Scientist: The target is an Activator of Hsp90 ATPase homologue 1/2-like C-terminal domain-containing protein from Amycolatopsis taiwanensis.
Target sequence: MSEDLTVIHIDQFYAHRPATVWRALTEPELISRWLMPVENFRLEVGHKYTMRGTPMPAAEFSGTVAAEILAIDPERLLRISWQDAAHQAPGRFTITWRLEPEGTGTRMFLEHEGFDPDLPQHLRSREIMSDGWQRIQRQLGEALATI
Starting nanobody: QVQLVESGGGLVQAGGSLRLSCAVSGRTSRILVMGWFRQAPGKEREFVAGILVSVGDTYVADSAKGRFTISRDNAKNSVYLQMDSLKPEDTALYYCAATEGNPFRWLGDAERYTYWGQGTQVTVSS

Predicted starting complex, target first:
Amino acid sequence: MSEDLTVIHIDQFYAHRPATVWRALTEPELISRWLMPVENFRLEVGHKYTMRGTPMPAAEFSGTVAAEILAIDPERLLRISWQDAAHQAPGRFTITWRLEPEGTGTRMFLEHEGFDPDLPQHLRSREIMSDGWQRIQRQLGEALATI
Amino acid sequence: QVQLVESGGGLVQAGGSLRLSCAVSGRTSRILVMGWFRQAPGKEREFVAGILVSVGDTYVADSAKGRFTISRDNAKNSVYLQMDSLKPEDTALYYCAATEGNPFRWLGDAERYTYWGQGTQVTVSS
Repeated sequence: MSEDLTVIHIDQFYAHRPATVWRALTEPELISRWLMPVENFRLEVGHKYTMRGTPMPAAEFSGTVAAEILAIDPERLLRISWQDAAHQAPGRFTITWRLEPEGTGTRMFLEHEGFDPDLPQHLRSREIMSDGWQRIQRQLGEALATI
Repeated sequence: QVQLVESGGGLVQAGGSLRLSCAVSGRTSRILVMGWFRQAPGKEREFVAGILVSVGDTYVADSAKGRFTISRDNAKNSVYLQMDSLKPEDTALYYCAATEGNPFRWLGDAERYTYWGQGTQVTVSS
């Protein structure tokens, strides 16, 4: 069986209701605790905003993300576009968080789509980002404990 | 538990060089970032350099850019700070620090680091 190298899929259970997890995904002060500080965020389809993180030259990441909200289904789905603000090349990424109730908690599914396996830089960045998302999911759990 | 032990500090004349080492022990497999901070008497602790250990990306504070280099030796489980062209204003207690945190967050934020060494003194005479 071959792995789909165009996408990252991961999931994580959180012992928190979908409404609580949704707040962490959509409130700028909470987003900054587990993902990245955000600028000019509004929860509205078509709204463009910025996230500021740490440059990662090996992953060809400038440290700044240009994002746009693509889809909202309250307490169920948030989808955004994700593009390195300094990198104007073709190829935009899509990040989708989907929430499903599980017992009294929530299972969150993350999809990061848009990798081109014919580009060596995308293969490398996919590996780096996959590890990164696993760490970020742990930080989301820590942030949820503070709500 | 992670333990960090710095060594290699000392007295050096301006223009000289020193190499600091940070030996890392304990449960190190989850460490994401290691960094060097410094604190001069009467001043706040400041970021000097950092490294994303899984991929080797480095960042050096503007005050040390071009003079200091951070590196890691995976076989020895150690992180190094090579300090060249030292100036009297580089005099400080230098700390090694580590965190298991989020790779997208700014490396220079001391509040993000969970583990700290006891520090090694660097004194640069004029």
Every structure and every change in binding discussed here is computed, not measured. Counting residues straight along each chain, the first candidate carries L52→F in CDR2. What does the larger ring do?

Colleague: It is predicted to be harmless, about level with the best design so far, which stays as it was. L52 only just meets the target's M56, whereas F52 lies against T54 and M56. Elsewhere, P103 gains contact with I136, but N102 loses its H-bond to Q139. That loss may offset the ring's extra surface.

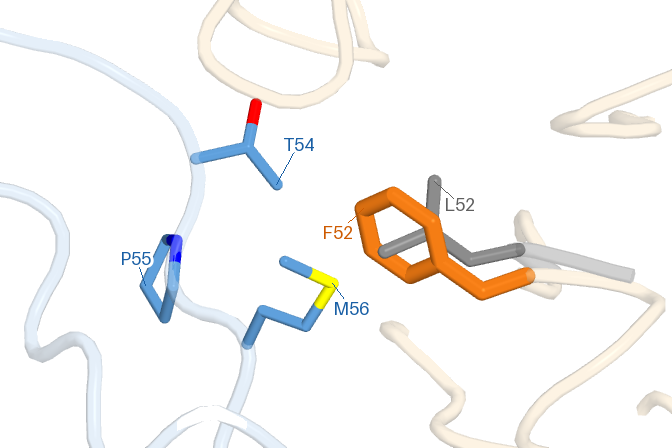
Close-up of L52→F, with the old side chain in gray, the new one in orange and target residues T54, P55 and M56 in blue. These views use one predicted model apiece and draw its polar contacts as dashes; some don't hold up in repeat predictions, and the text doesn't count them.

Scientist: Next is D57→N, also in CDR2. Does it matter if the acid becomes its neutral amide?

Colleague: Yes, the modelled interface deteriorates, and D57 is kept. The D57 side chain sits against the target's P57 and A58 and H-bonds to the backbone of A58. N57 has no reliable modelled placement. As the two side chains are so similar in size, the lost negative charge is the likeliest reason.

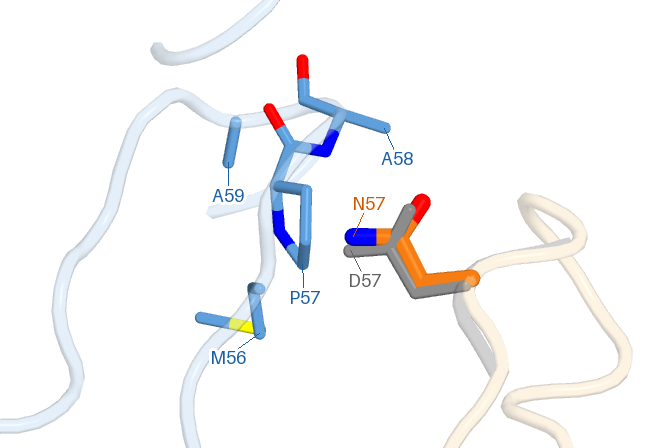
Close-up of D57→N, laid onto the earlier design's pose, with target residues M56, P57, A58 and A59.

Scientist: In CDR1, R30→Y swaps a positive charge for an aromatic ring. How does that fare?

Colleague: Predicted affinity is lower, so R30 stays. Its backbone H-bonds to the target's R135, and its side chain lies along R138 despite the like charges. Removing that charge might have been expected to help, and Y30 can't be placed with confidence, so the contacts leave this result unexplained.

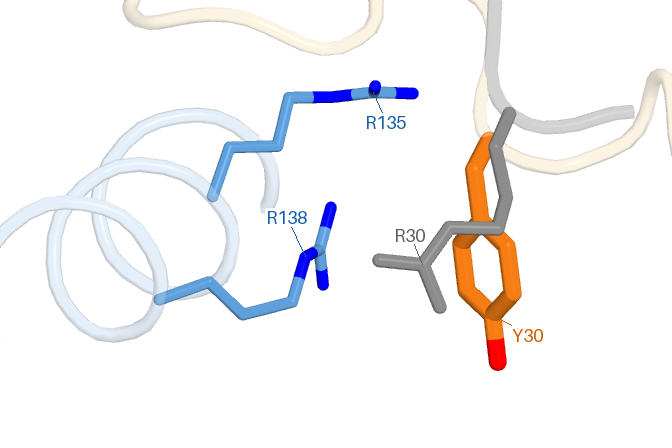
Close-up of R30→Y, with target residues R135 and R138.

Scientist: Then CDR3, with N102→Y. Is there room for a much bigger side chain?

Colleague: Probably not: the edit is computed to be unfavorable and isn't carried forward. The N102 side chain H-bonds to the backbone of the target's W34 and L35 and to Q139, and it also touches I136. The model is unsure where Y102 goes. Tyrosine is far bulkier and lacks the amide, which may cost it those H-bonds.

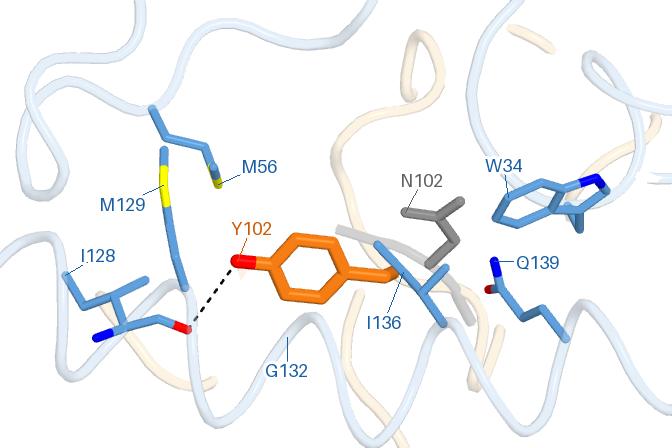
Close-up of N102→Y, with target residues W34, M56, I128, M129, G132, I136 and Q139.

Scientist: One position along, P103→G removes the side chain altogether. What then?

Colleague: That is predicted to be harmful, and P103 remains. The proline rests on the target's G132 and R135. Glycine has no side chain to fill that space and makes the loop more flexible, a plausible reason for the loss, though the variant's own pose is too uncertain to confirm it.

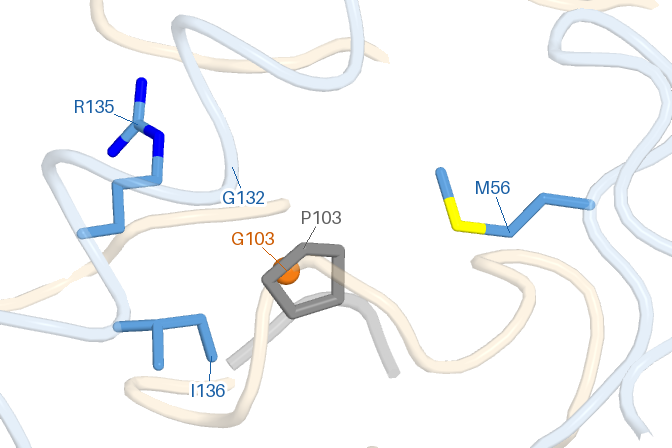
Close-up of P103→G, with target residues M56, G132, R135 and I136.

Scientist: And W106→H, still in CDR3?

Colleague: The modelled interface deteriorates here too, leaving the best design so far unchanged. W106's one listed contact is an H-bond from its backbone to the target's T54, which histidine could in principle also make. H106 isn't confidently placed, so the contacts don't say why the tryptophan matters.

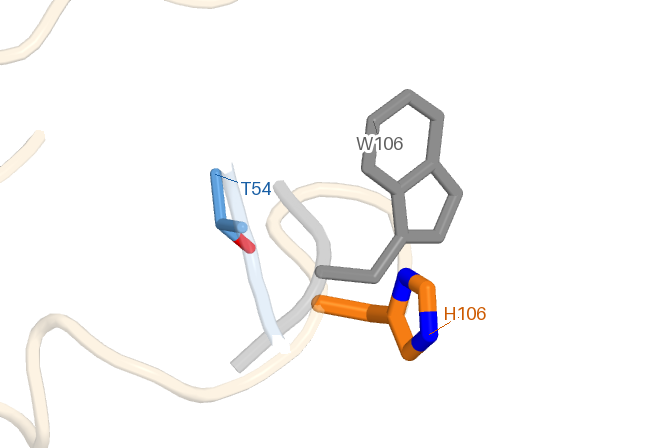
Close-up of W106→H, with target residue T54.

Scientist: F104→H keeps a ring but makes it smaller and more polar. Is that tolerated?

Colleague: No, predicted affinity is lower, and F104 is kept. It reaches into a greasy patch of the target, touching M36, M56, F61, W82, M129 and I136, while its backbone pairs with T54. Histidine's polarity probably suits such surroundings poorly, and its modelled position is unclear.

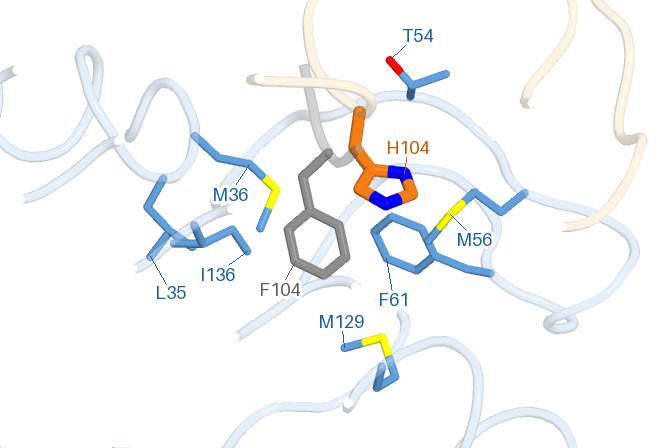
Close-up of F104→H, laid onto the earlier design's pose, with target residues L35, M36, T54, M56, F61, M129 and I136.

Scientist: Back at 102, N102→T is a small polar replacement. Does modest size rescue the position?

Colleague: It doesn't; the edit is computed to be unfavorable, and N102 stays. Threonine can form H-bonds, but like tyrosine it has no amide. That shared lack may be why neither replaces asparagine's links to W34, L35 and Q139. T102 has no dependable pose to check this against.

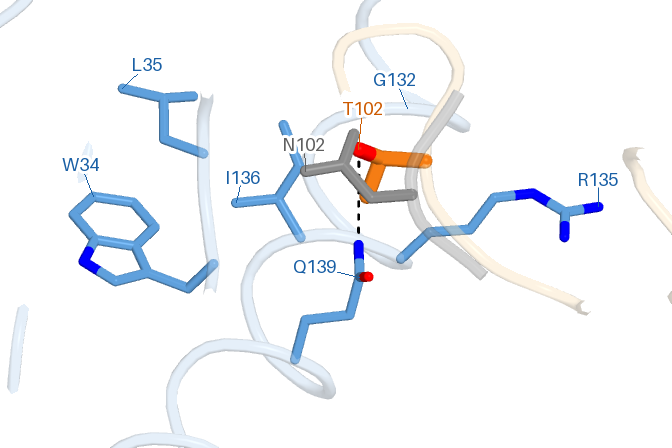
Close-up of N102→T, with target residues W34, L35, G132, R135, I136 and Q139.

Scientist: P103→E puts a negative charge near the target's R135. Does the opposite charge help?

Colleague: Not by this prediction, which rates the edit harmful; P103 is retained. Proline offers a compact, nonpolar surface to G132 and R135. Glutamate, like glycine, loses that surface, and the charge doesn't seem to make up for it. Where E103 would settle is uncertain.

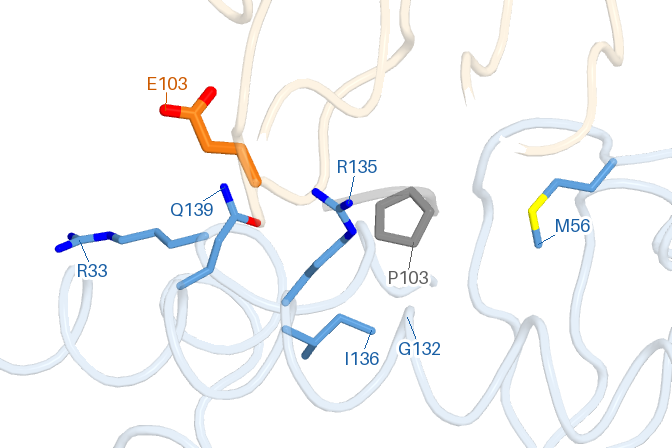
Close-up of P103→E, laid onto the earlier design's pose, with target residues R33, M56, G132, R135, I136 and Q139.

Scientist: L32→N, in CDR1, also faces R135. What does a polar side chain do there?

Colleague: The modelled interface improves, and N32 is carried forward in the new best design so far. L32 merely rests against R135; N32 keeps that contact and adds an H-bond. A polar group is a more natural neighbor for arginine than leucine is. The gain comes even though N102 loses its H-bond to Q139 and F104 its contact with W82.

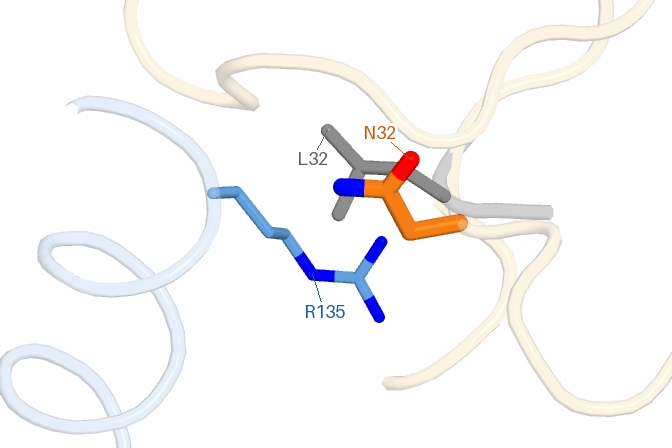
Close-up of L32→N, with target residue R135.

Scientist: On that design, Y59→W in CDR2 exchanges one large aromatic for another. Are they interchangeable?

Colleague: Apparently not: predicted affinity is lower, and Y59 stays. Its ring sits on the target's T54 and P55, and its side chain H-bonds to the backbone of P55. Tryptophan is bulkier and has no hydroxyl, so it may lose that bond, although W59 isn't confidently positioned.

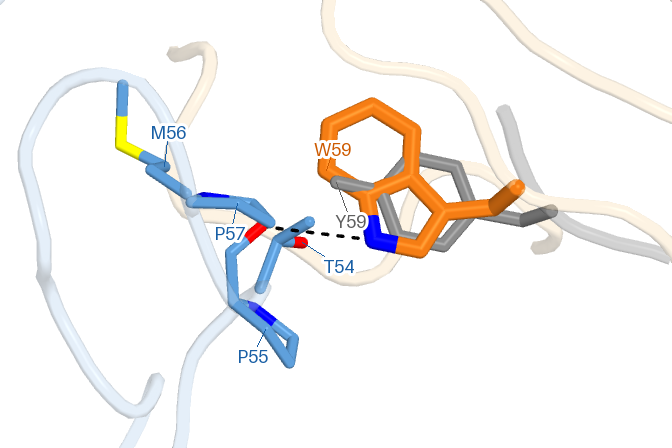
Close-up of Y59→W, with target residues T54, P55, M56 and P57.

Scientist: M34→V trims a CDR1 side chain. Does the interface notice?

Colleague: Hardly. The edit is predicted to be harmless, with no real change, and M34 is kept. Neither M34 nor V34 has a steady contact with the target. F104 gains a backbone H-bond to T54, but that brings no clear benefit.

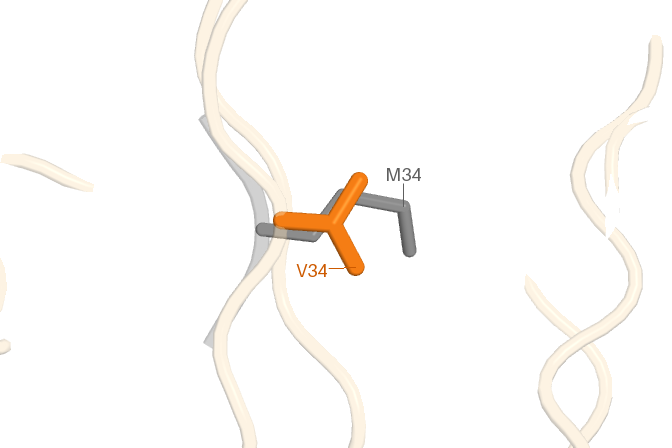
Close-up of M34→V, where no target residue is close enough to be drawn.

Scientist: In CDR3, R105→L gives up a charge for a greasy side chain. What is the result?

Colleague: This one is computed to be favorable, and L105 joins N32 in the best design so far. R105's side chain H-bonds to the backbone of the target's R33. L105 loses that bond but packs on Q139, and the backbone H-bond to T54 survives. N102 also touches Q139 and F104 gains a backbone H-bond to T54, while P103 leaves G132. Leucine avoids placing a positive charge close to R33, which may help.

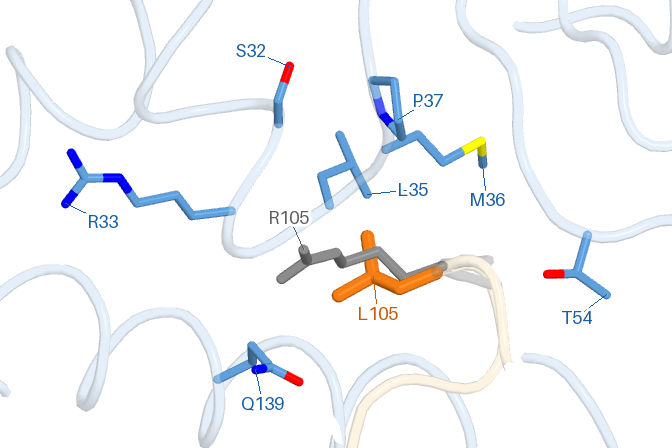
Close-up of R105→L, with target residues S32, R33, L35, M36, P37, T54 and Q139.

Scientist: F104→G strips position 104 bare. How much does that cost?

Colleague: A great deal: predicted affinity is far lower, and F104 stays. The phenylalanine touches M36, M56, F61, M129 and I136, and its backbone bonds to T54. Glycine has nothing to put among those nonpolar side chains, which fits the size of the loss. The model gives G104 no trustworthy pose.

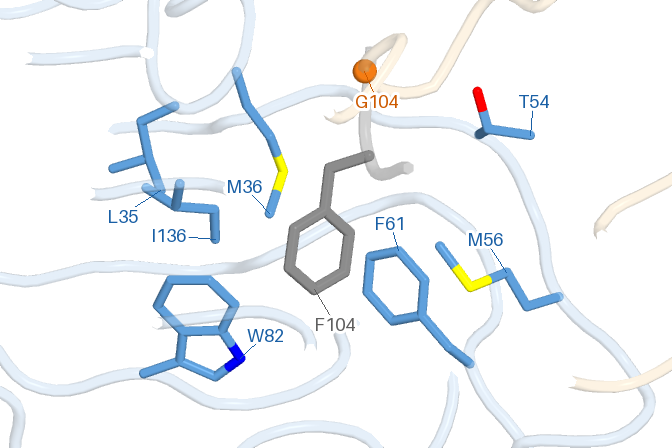
Close-up of F104→G, laid onto the earlier design's pose, with target residues L35, M36, T54, M56, F61, W82 and I136.

Scientist: What about L105→D, an acid where the leucine now sits?

Colleague: The modelled interface deteriorates badly, so L105 is kept. Leucine packs on Q139 while its backbone holds T54. Aspartate is shorter and charged, so it probably can't replace that nonpolar packing, even with R33 nearby. Its placement is unresolved.

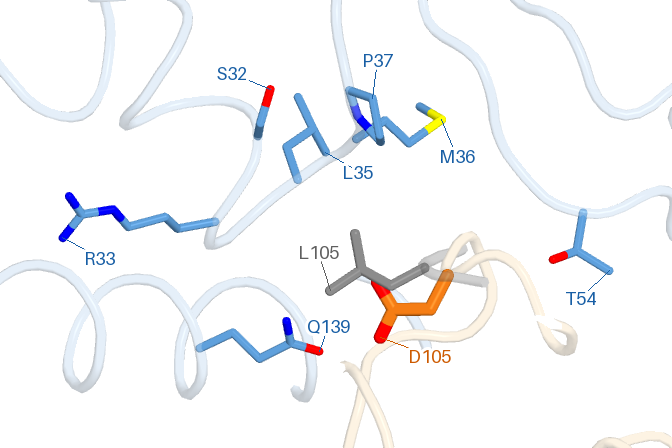
Close-up of L105→D, with target residues S32, R33, L35, M36, P37, T54 and Q139.

Scientist: L52→W revisits position 52 with a still larger ring. Does it behave like phenylalanine?

Colleague: It does less well, and is predicted to be harmful; L52 remains. W52 touches T54 as well as M56, P103 regains G132, and W106 and L107 gain contacts with T54. But Y59 loses its H-bond to P55, P103 leaves M56, and F104 loses its backbone pairing with T54. The ring's bulk may disturb its neighbors.

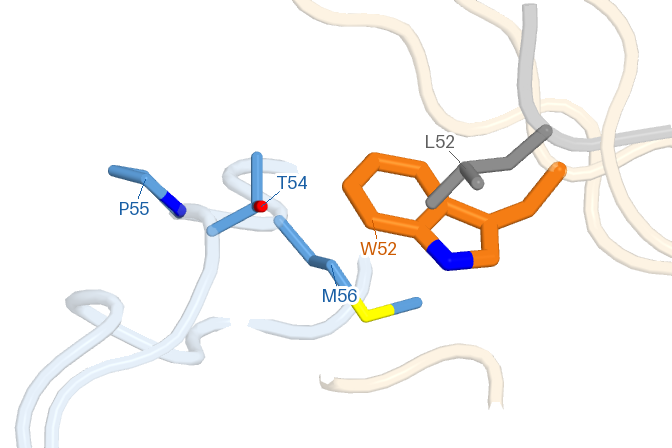
Close-up of L52→W, with target residues T54, P55 and M56.

Scientist: D57→R reverses the charge at 57. What follows?

Colleague: A large loss: the edit is computed to be strongly unfavorable, and D57 stays. The aspartate touches M56, P57 and A58 and H-bonds to A58's backbone. Arginine is much longer and oppositely charged, so it is unlikely to fill the same role. R57 has no clear modelled position.

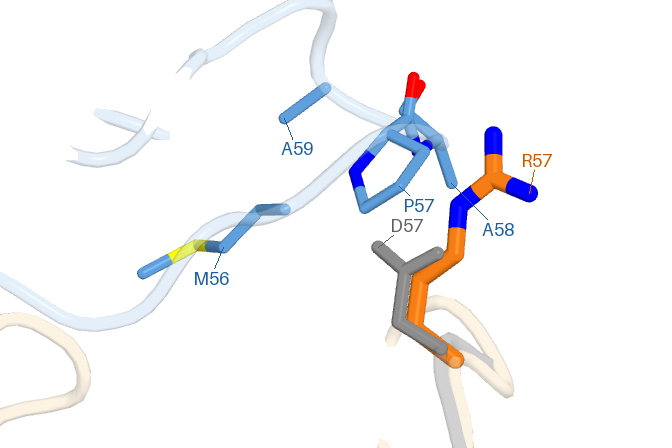
Close-up of D57→R, laid onto the earlier design's pose, with target residues M56, P57, A58 and A59.

Scientist: E100→D, in CDR3, keeps the charge but shortens the side chain. Does that matter?

Colleague: It is predicted to be helpful, and D100 is carried forward. E100 contacts R135 only through a backbone H-bond, whereas D100's side chain forms a salt bridge with R135 and R138. The shorter acid seems better placed to meet those two positive charges.

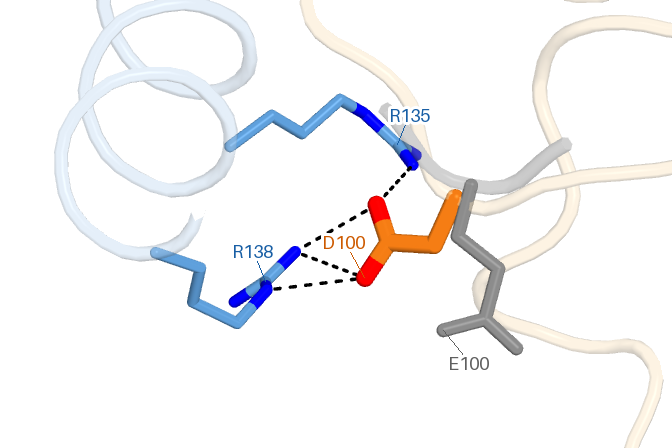
Close-up of E100→D, with target residues R135 and R138.

Scientist: Where does that leave the design?

Colleague: The overall best carries L32→N, R105→L and E100→D. Its predicted affinity is far higher than the starting design's, though the modelled interface is only moderately confident.
Best design: QVQLVESGGGLVQAGGSLRLSCAVSGRTSRINVMGWFRQAPGKEREFVAGILVSVGDTYVADSAKGRFTISRDNAKNSVYLQMDSLKPEDTALYYCAATDGNPFLWLGDAERYTYWGQGTQVTVSS

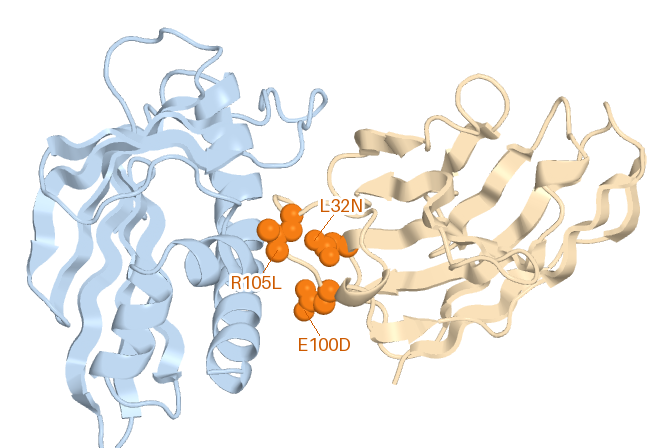
The whole complex, with the target in pale blue, the binder in pale orange and the side chains that differ from the start as orange spheres.

Scientist: So what does this target want from a binder?

Colleague: The predictions favor a CDR3 centered on F104, a large nonpolar aromatic set among M36, M56, F61, M129 and I136; histidine and glycine both lose there. Beside it, they favor asparagine at 102 and proline at 103, and leucine over arginine or, especially, aspartate at 105. W106 is worth keeping, though its contacts don't show why.

Around the target's R135 and R138, they favor polar or acidic partners: asparagine at 32 and a short acid at 100. An acid isn't welcome everywhere nearby, as P103→E shows. R30 is also best kept, for reasons that remain unclear.

In CDR2, they favor aspartate at 57 and tyrosine at 59, both H-bonding to the target's backbone. Position 52 accepts leucine or phenylalanine, but tryptophan looks too large. M34 makes no steady contact, so changes there may matter little. The things to avoid are polar or missing side chains in the greasy patch, lost or reversed charge at 57, and extra bulk that disturbs neighboring contacts.